The target is the esterase YqiA from Gammaproteobacteria.

Target sequence: MQKILLSLHGYHSSPGSLKARLMSSYLAEHFPEISFLCPQLPCQPEKMWTLIESVFEQYKGAEIAVMGSSLGGYLAANASEQYGVKVVLINPAVLPYCLLQQYTGMQTHPYTQESYRIDENYLQQLRKLAVKELSDRQKYWVLLQKKDEVLNYQEAFDKFQGCKITCEEGGDHSFIGFERFLPDIIKFLF

Starting binder sequence: MKPRVIDYVVLDDDGEAMTLKLLITKDGEVYPIVDEPMSEEYAKKYLRYAREFAKNNGYKYGNQ

Predicted structure:
């Protein structure tokens, strides 16, 4: 029975990010039986979701859990609802289509150099992935830092009421001190 | 057509072997997957070689 941690990075980020490196290093050292998978997400939300579906199809039968940061948290929540998997959400986005509406126009991904346009079609693709109702609050652990300068933590706090929530005073969008939670995250997910 | 994950070995700029983990979707798009710790700079190189794989093998690169 294969165990897989699918890690979903945030907007304009990459698998080289600090949180991805911290978790992959931790698993390599302490839980080598758990496979770490962090795909480079494409810029179009429809393609992000097709990629995630492909992972679940390829690894059908494995024990898959998901962790997602920021936009990756938005996607991880949808994965939990579609596939019934446990998820850890780190400073997750809840209304990314509202936030990104401010950035309408041409964009370039800083890591992949993918050029794309944020337009109404882009925002509608994001809206289609929104989780409206939570079917099993026990599947969720939400980690929040209140001083997140990119997202309003209150949106996630309200959305995920009834789930396991860690909500720290201070911090930032990157989730300062994420490494403190690595063992407990694995215990929750697996 | 089912999606596939493959491991594909390339030689990097220094002649060292690098193993790419690649998801090929049912639509024939290639996405790199990182399954080990990588520095940000090594990850950029990894992504570049994944793009070259797609080009050389007639796939659309998914991050393009």
């Amino acid at each position: 029975m294969q165990k897989i941690l699918l890690s979903l990075h945030g907007y304009h980020s990459s698998p080289g990010s600090l949180k991805a490196r911290l978790m992959s290093s931790y698993l390599a050292e302490h839980f080598p039986e758990i496979s770490f998978l962090c795909p480079q997400l494409p810029c179009q939300p429809e393609k992000m979701w097709t990629l995630i579906e492909s992972v679940f199809e390829q690894y059908k039968g494995a024990e898959i859990a998901v962790m997602g940061s920021s936009l990756g948290g938005y996607l991880a929540a949808n994965a939990s609802e579609q596939y019934g998997v446990k998820v850890v959400l780190i400073n997750p986005a809840v209304l990314p289509y509202c936030l990104l509406q401010q950035y309408t126009g041409m964009q370039t991904h800083p890591y992949t150099q993918e050029s794309y346009r944020i337009d109404e079609n882009y925002l509608q693709q994001l809206r289609k992935l929104a989780v409206k109702e939570l079917s099993d609050r026990q599947k969720y652990w939400v980690l929040l830092q209140k001083k997140d300068e990119v997202l309003n933590y209150q949106e996630a706090f309200d959305k995920f009421q009834g789930c396991k929530i860690t909500c720290e005073e201070g911090g930032d969008h990157s989730f300062i001190g994420f490494e403190r939670f690595l063992p407990d995250i694995i215990k929750f997910l697996f | 057509m089912k999606p596939r994950v493959i491991d594909y070995v390339v030689l990097d700029d220094d002649g060292e072997a690098m193993t790419l983990k690649l998801l090929i979707t049912k639509d024939g798009e290639v996405y790199p997957i990182v399954d080990e710790p990588m520095s940000e700079e090594y990850a950029k190189k990894y992504l570049r070689y994944a793009r070259e794989f797609a080009k050389n093998n007639g796939y659309k690169y998914g991050n393009q």

Nothing was measured in a lab: the structures were computed, and each effect was judged from how a predictive model rated the interface.

## Variant 1: positions 3 and 40

The first variant changed the binder's P to D at position 3 and E to S at position 40. P3, in a loop, had rested against the target's S54 and E57, while E40, in the helix, had leaned on the target's Y111 and hydrogen-bonded to it.

Computed binding went down sharply, and the model could no longer place the binder with confidence. Aspartate may have been repelled by the target's E57, and serine may have been too short to reach Y111, but the effects could not be separated. The starting design remained the parent.

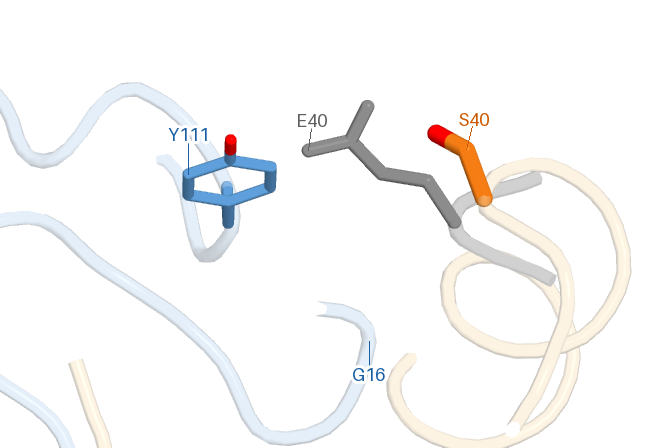
E to S at position 40 near the target's G16 and Y111, with the variant laid onto the parent's pose; the old side chain is gray, the new one orange and the target's residues blue. Here and below, any dashes link polar atoms that lie close in one sampled model; only those that persist from model to model count as bonds in the text.

## Variant 2: position 33

Next came I to V at position 33, in the binder's third strand, where isoleucine had lain against the target's L37 and P39.

This mutation was predicted to improve binding. Valine kept the same partners, while binder T25 gained contact with target S54 and binder R51 hydrogen-bonded to the backbone of target T112. Losing a methyl group may have let this particular binder settle slightly differently. The variant became the parent.

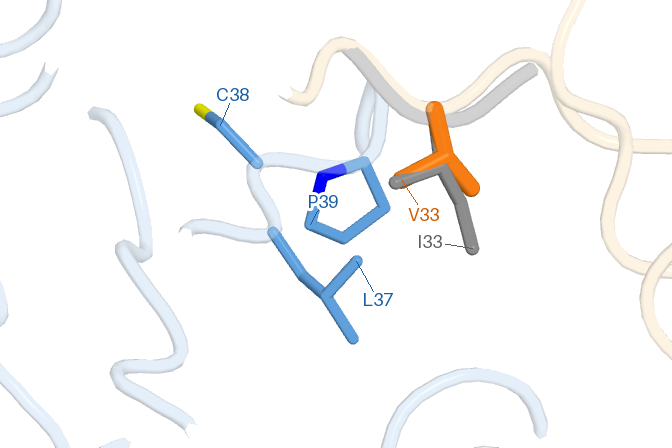
I to V at position 33, with the target's L37, C38 and P39.

## Variant 3: positions 43 and 51

The binder's helix received A to Y at position 43 and R to L at position 51. A43 had only grazed the target's G16, and R51 had made the hydrogen bond to target T112.

The modelled interface improved. Y43 spread across the target's S14, P15 and G16 and hydrogen-bonded to its Q40, whereas L51 only brushed T112. Binder T25, K26 and L47 picked up contacts with target L51, E53 and T112, respectively, and binder L47 and N63 let go of target Q40. A ring covering the small residues of that loop was a plausible source of the gain, although it was not tested alone. Both mutations were carried forward.

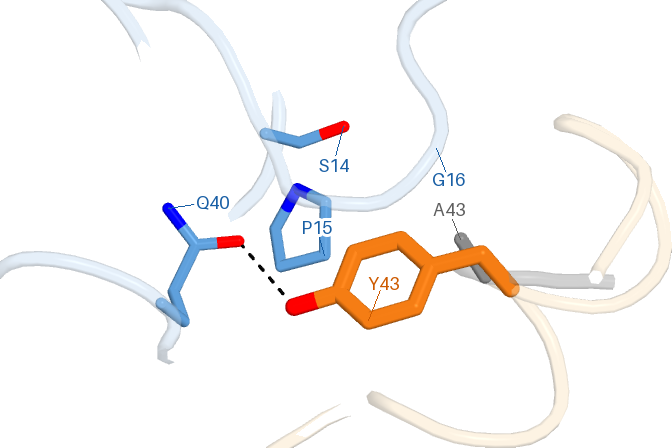
A to Y at position 43, with the target's S14, P15, G16 and Q40.

## Variant 4: positions 5, 37 and 47

This variant combined V to A at position 5, P to Y at position 37 and L to F at position 47. In the binder's first strand, V5 had touched the target's Q58 and Y59. The loop residue P37 had sat on target S24 and S25, and L47, in the helix, on target Y111 and T112.

The result was a large predicted loss. A5 no longer reached Y59, Y37 met target R21 in place of the serines, and binder K26 lost target E53. F47 kept the old partners and added target Q40. Shrinking valine and removing a loop-stiffening proline were both plausible costs. None of the mutations was kept.

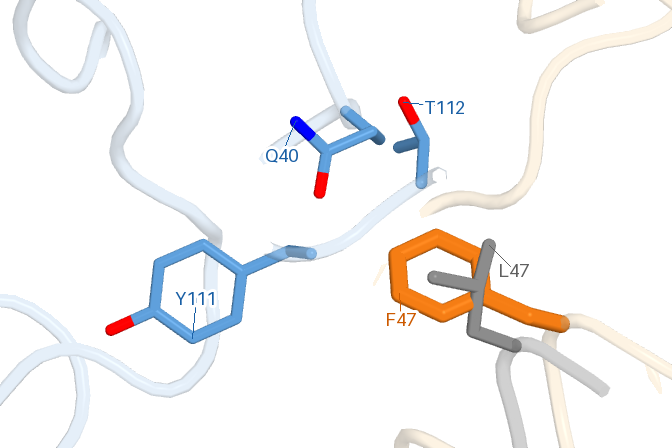
L to F at position 47, with the target's Q40, Y111 and T112.

## Variant 5: position 33

The binder's third strand was given V to E at position 33, where valine had been nestled against the target's L37 and P39.

By the model, this variant was far less likely to bind. It took a different pose, with E33 touching target S17 and hydrogen-bonding to the backbone of target L18. Burying a carboxylate against leucine and proline strips away its water without offering a polar partner, which probably made the original arrangement unfavorable. The parent kept V33.

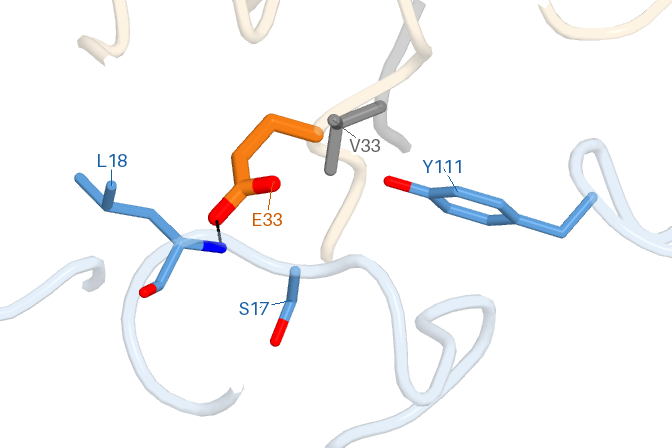
V to E at position 33, with the target's S17, L18 and Y111 and the old binder laid onto the new pose.

## Variant 6: position 40

Here the only mutation was E to Q at position 40, replacing the helix residue that had hydrogen-bonded to the target's Y111.

Computed binding was essentially unchanged. The binder's glutamine lay against target G16 and Y111 and made its hydrogen bond to target S14 instead. The negative charge therefore seemed dispensable when a polar side chain of similar length took its place. The parent stayed as it was.

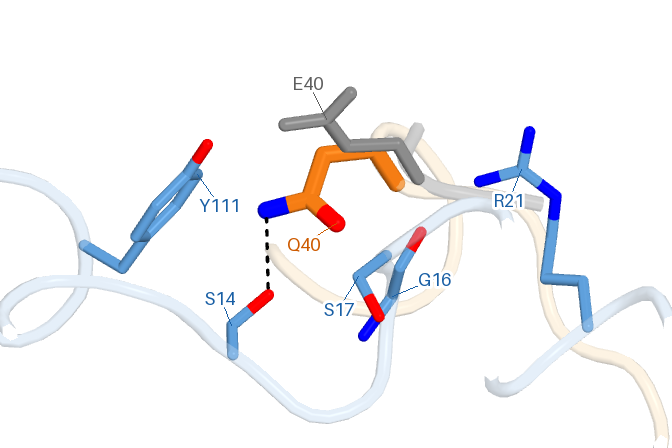
E to Q at position 40, with the target's S14, G16, S17, R21 and Y111.

## Variant 7: positions 31 and 61

The binder's tyrosines were changed by Y to D at position 31 and Y to F at position 61. Y31, in the third strand, had covered the target's P42 and L51, and Y61, in the tail, had touched target T112.

The modelled interface deteriorated severely, leaving no reliable pose. Putting a short, charged residue on a hydrophobic patch looked more disruptive than removing a hydroxyl, but neither mutation was tested alone. Both were dropped.

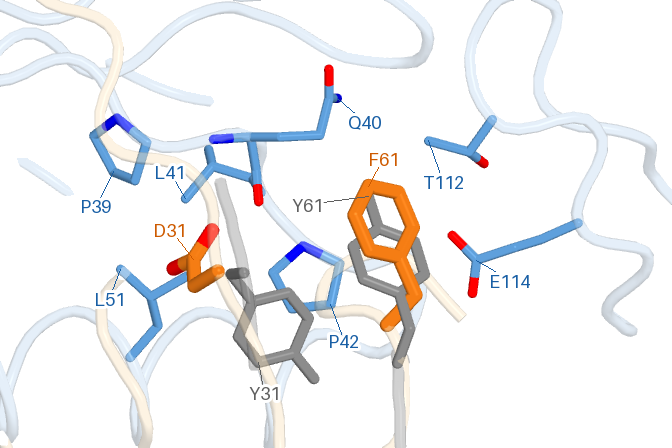
Y to D at position 31 and Y to F at position 61, laid onto the parent's pose, with the target's P39, Q40, L41, P42, L51, T112 and E114.

## Variant 8: positions 21, 47 and 61

The next variant carried K to Y at position 21, L to F at position 47 and Y to R at position 61. K21, in the binder's second strand, had just reached the target's L37. Binder L47 had touched target Y111 and T112, and binder Y61 had touched T112.

Together they were predicted to impair binding greatly. Y21 found no lasting partner, F47 lay against target Q40 and T112, and R61 formed a salt bridge with target E114. The new charge pair did not rescue the design, and the contacts left the cause of the loss unclear. The parent was retained.

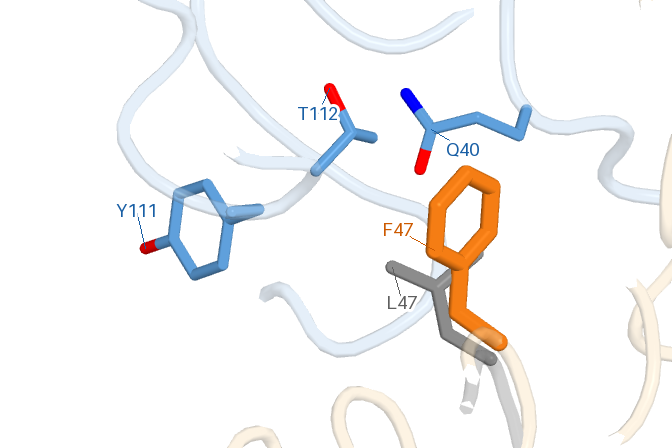
L to F at position 47, beside the target's Q40, Y111 and T112.

## Variant 9: positions 36, 47 and 64

This variant brought together E to R at position 36, L to F at position 47 and Q to D at position 64. The binder's loop residue E36 had skimmed the target's S24, L47 had rested on target Y111 and T112, and the terminal Q64 had had no consistent partner.

Computed binding went up. R36 lightly touched target S24 and F36, F47 rested on T112, and D64 stayed free. In the tail, binder Y61 gained a hydrogen bond to target E114, and the backbone of binder G62 gained one to target K47. A better-seated tail may have helped, but no single mutation could be credited. This became the parent, and it suggested that F47 alone had not caused the earlier losses.

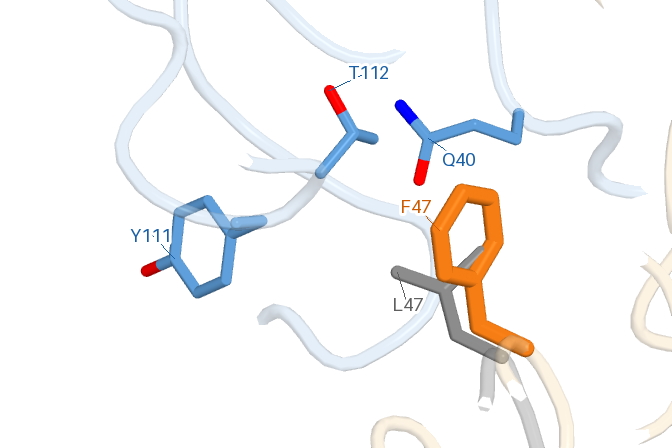
L to F at position 47, shown against the target's Q40, Y111 and T112.

## Variant 10: positions 5, 40 and 63

The mutations were V to I at position 5, E to Q at position 40 and N to L at position 63. Binder V5 had touched the target's Q58 and Y59, and binder E40 had touched G16 and hydrogen-bonded to Y111. N63, in the tail, had hovered near target Q44, K47, E114, S115 and Y116.

The model rated this variant less likely to bind. I5 kept valine's partners, the new glutamine hydrogen-bonded to target S14, and L63 shifted onto target Q40, P42 and T112. Binder F47 gained target Q40 and Y111, but binder K26, Y43 and Y61 lost their links to target E53, G16 and E114, respectively. Leucine may have pulled the tail out of place. Nothing was carried forward.

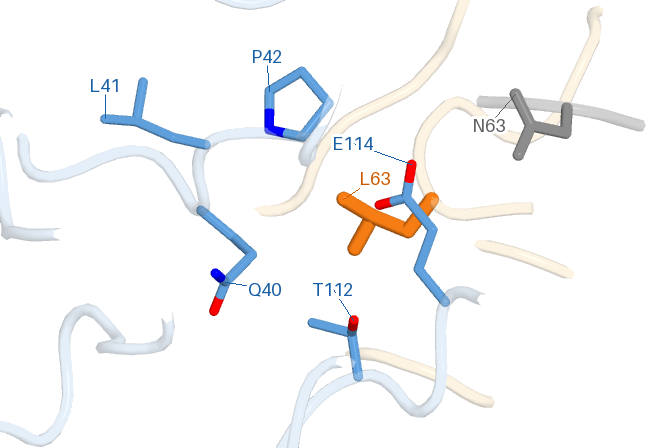
N to L at position 63, with the target's Q40, L41, P42, T112 and E114 and the old binder laid onto the new pose.

## Variant 11: positions 5 and 63

Here V to I at position 5 and N to L at position 63 were tried with binder E40 left alone. Valine had lain on the target's Q58 and Y59, and asparagine had loosely bordered the area around target K47 and E114.

Again there was a predicted loss. L63 moved to the same site, and the surrounding contacts changed just as in the previous variant. The mutation at position 40 was therefore not needed for the decline, and the parent stood.

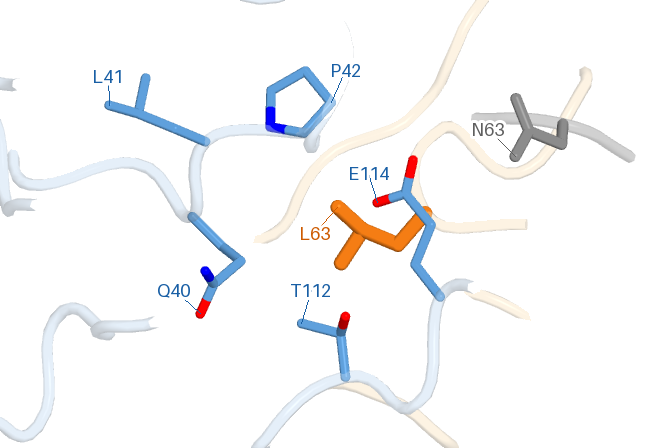
N to L at position 63 beside the target's Q40, L41, P42, T112 and E114, with the old binder overlaid on the new pose.

## Variant 12: positions 5, 39 and 40

This time V to I at position 5 accompanied S to T at position 39 and E to Q at position 40. Binder V5 had contacted target Q58 and Y59, the loop residue S39 had grazed target R21, and binder E40 had contacted target G16 and Y111.

The modelled interface held about level. I5 kept the same partners, T39 brushed G16 and R21, and glutamine again hydrogen-bonded to target S14. Binder E29 lost some close contact with target K47. Since I5 was tolerated here, L63 became the likelier cause of the preceding losses. The parent was unchanged.

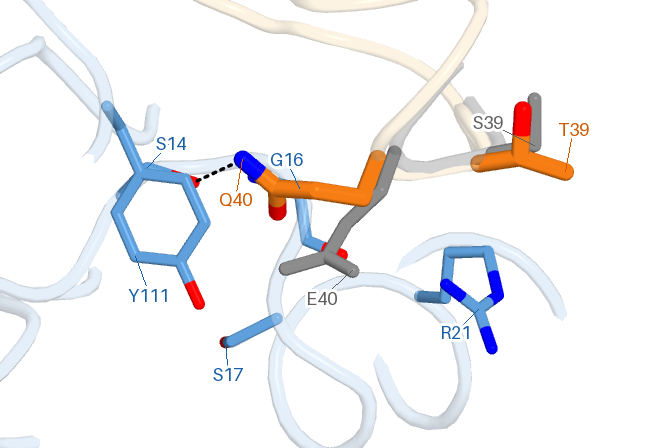
E to Q at position 40 and S to T at position 39, with the target's S14, G16, S17, R21 and Y111.

## Variant 13: position 33

V to I at position 33 restored the binder's original residue, where valine had been touching the target's L37 and P39.

The model saw no clear difference in binding. Isoleucine met the same partners, binder F47 gained target Q40, and binder T25 lost target L51. Valine's earlier advantage apparently depended on the rest of the binder, and either branched hydrophobic residue now suited the site. V33 stayed.

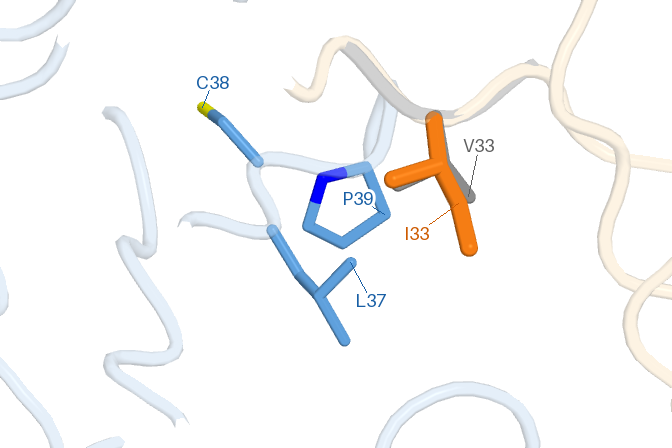
V to I at position 33, with the target's L37, C38 and P39.

## Variant 14: position 38

The loop before the binder's helix received M to I at position 38. Methionine had made only glancing contact with the target's G16 and R21.

This mutation was predicted to impair binding. I38 kept those light contacts, binder Y43 lost target G16, and binder N63 gained a hydrogen bond to target E114. These small shifts did not clearly explain the result. The parent kept M38.

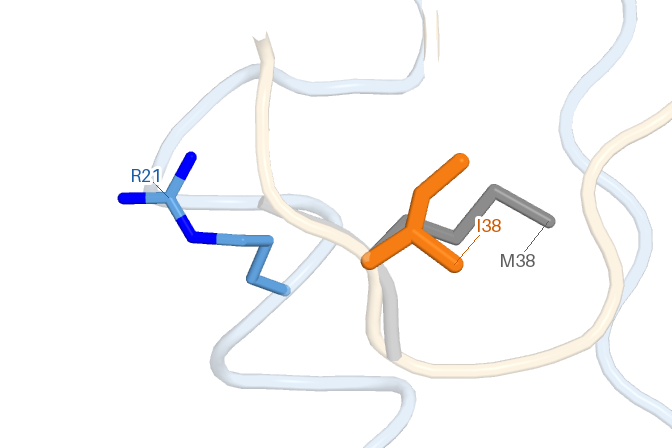
M to I at position 38, with the target's R21.

## Variant 15: positions 29, 38 and 40

M to I at position 38 was then joined by E to D at position 29 and E to Q at position 40. E29, in the binder's third strand, had lain against the target's K47 in a salt bridge. Binder M38 had grazed target G16 and R21, and binder E40 had touched G16 and hydrogen-bonded to Y111.

Computed binding stayed about the same. The shorter D29 preserved the salt bridge, I38 kept its light contacts, glutamine hydrogen-bonded to target S14, and binder Y61 gained target Q40. Binder Y43 again lost G16, so that contact alone was unlikely to explain the previous decline. The cost of I38 seemed to depend on its companions. The parent was not replaced.

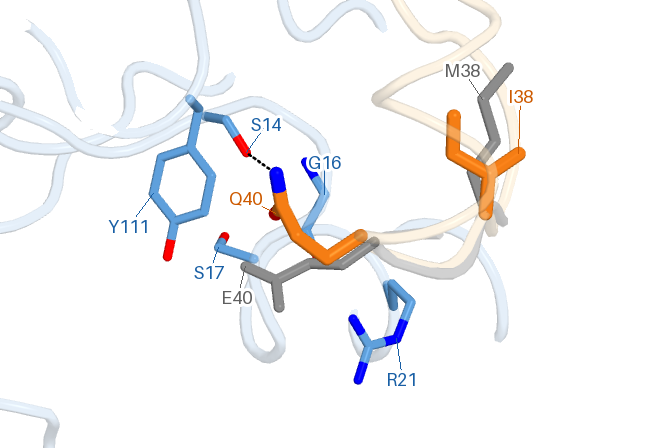
E to Q at position 40 and M to I at position 38, with the target's S14, G16, S17, R21 and Y111.

## Variant 16: positions 5, 40 and 63

This variant made V to I at position 5, E to M at position 40 and N to L at position 63. Binder V5 had rested on target Q58 and Y59, binder E40 on G16 and Y111, and binder N63 had loosely approached the area around target K47 and E114.

Computed binding went down. I5 kept its partners, and M40 touched G16 and Y111 without a hydrogen bond. L63 again settled on target Q40, P42 and T112. Binder F47 gained Y111, but binder Y43 lost target S14 and G16, and binder K26 lost target E53. The recurring shift of L63 remained the likeliest explanation, and the mutations were dropped.

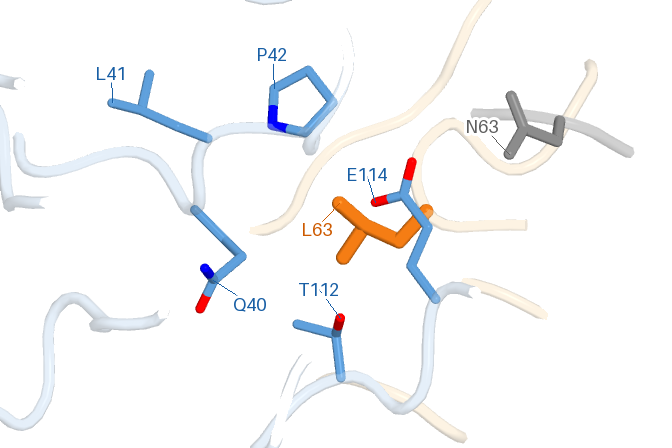
N to L at position 63, with the old binder laid onto the new pose and the target's Q40, L41, P42, T112 and E114 drawn.

## The resulting design

The best design overall was variant 9, which differed from the start by V33, R36, Y43, F47, L51 and D64. Its interface was modelled with confidence, and its predicted binding was far better than that of the starting design.

Final binder sequence: MKPRVIDYVVLDDDGEAMTLKLLITKDGEVYPVVDRPMSEEYYKKYFRYALEFAKNNGYKYGND

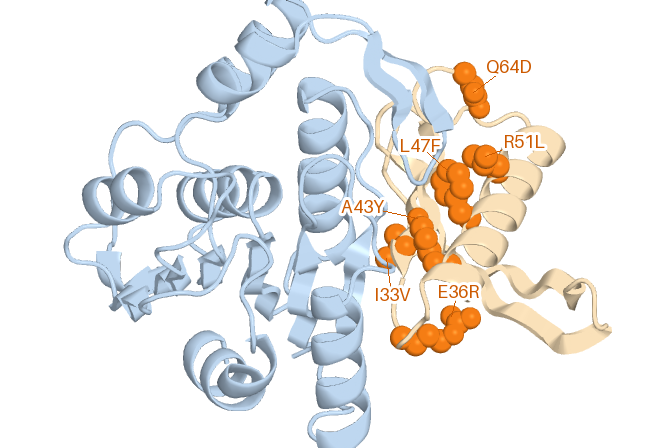
The whole final complex, with the target pale blue, the binder pale orange and the side chains that differ from the start as orange spheres.

The predictions favored a binder anchored by its third strand, with the backbones of P32 and V34 hydrogen-bonded to the target's Q40 and C38. They favored valine or isoleucine at position 33 over target L37 and P39, and retained Y31 over target P42 and L51. Along the target's helix, the best design placed binder P3, V5, L23 and T25 against the stretch from L51 to Y59. Binder K26 paired with target E53, and an acidic residue at position 29 paired with target K47.

In the binder's helix, the favored combination had tyrosine at position 43 across the target's S14 to G16 loop, glutamate or glutamine at position 40 beside target Y111, and a hydrophobic residue at position 47 on target T112. In the tail, it had Y61 hydrogen-bonded to target E114 and a polar residue at position 63.

The clearest thing to avoid, by the model, was a negative charge at position 33. Isoleucine at position 38 was unfavorable on its own. Aspartate at 3 or 31, alanine at 5, tyrosine at 21 or 37, serine at 40, replacements for Y61 and leucine at 63 appeared only in combinations with predicted losses, so each remained a suspect without an individual test.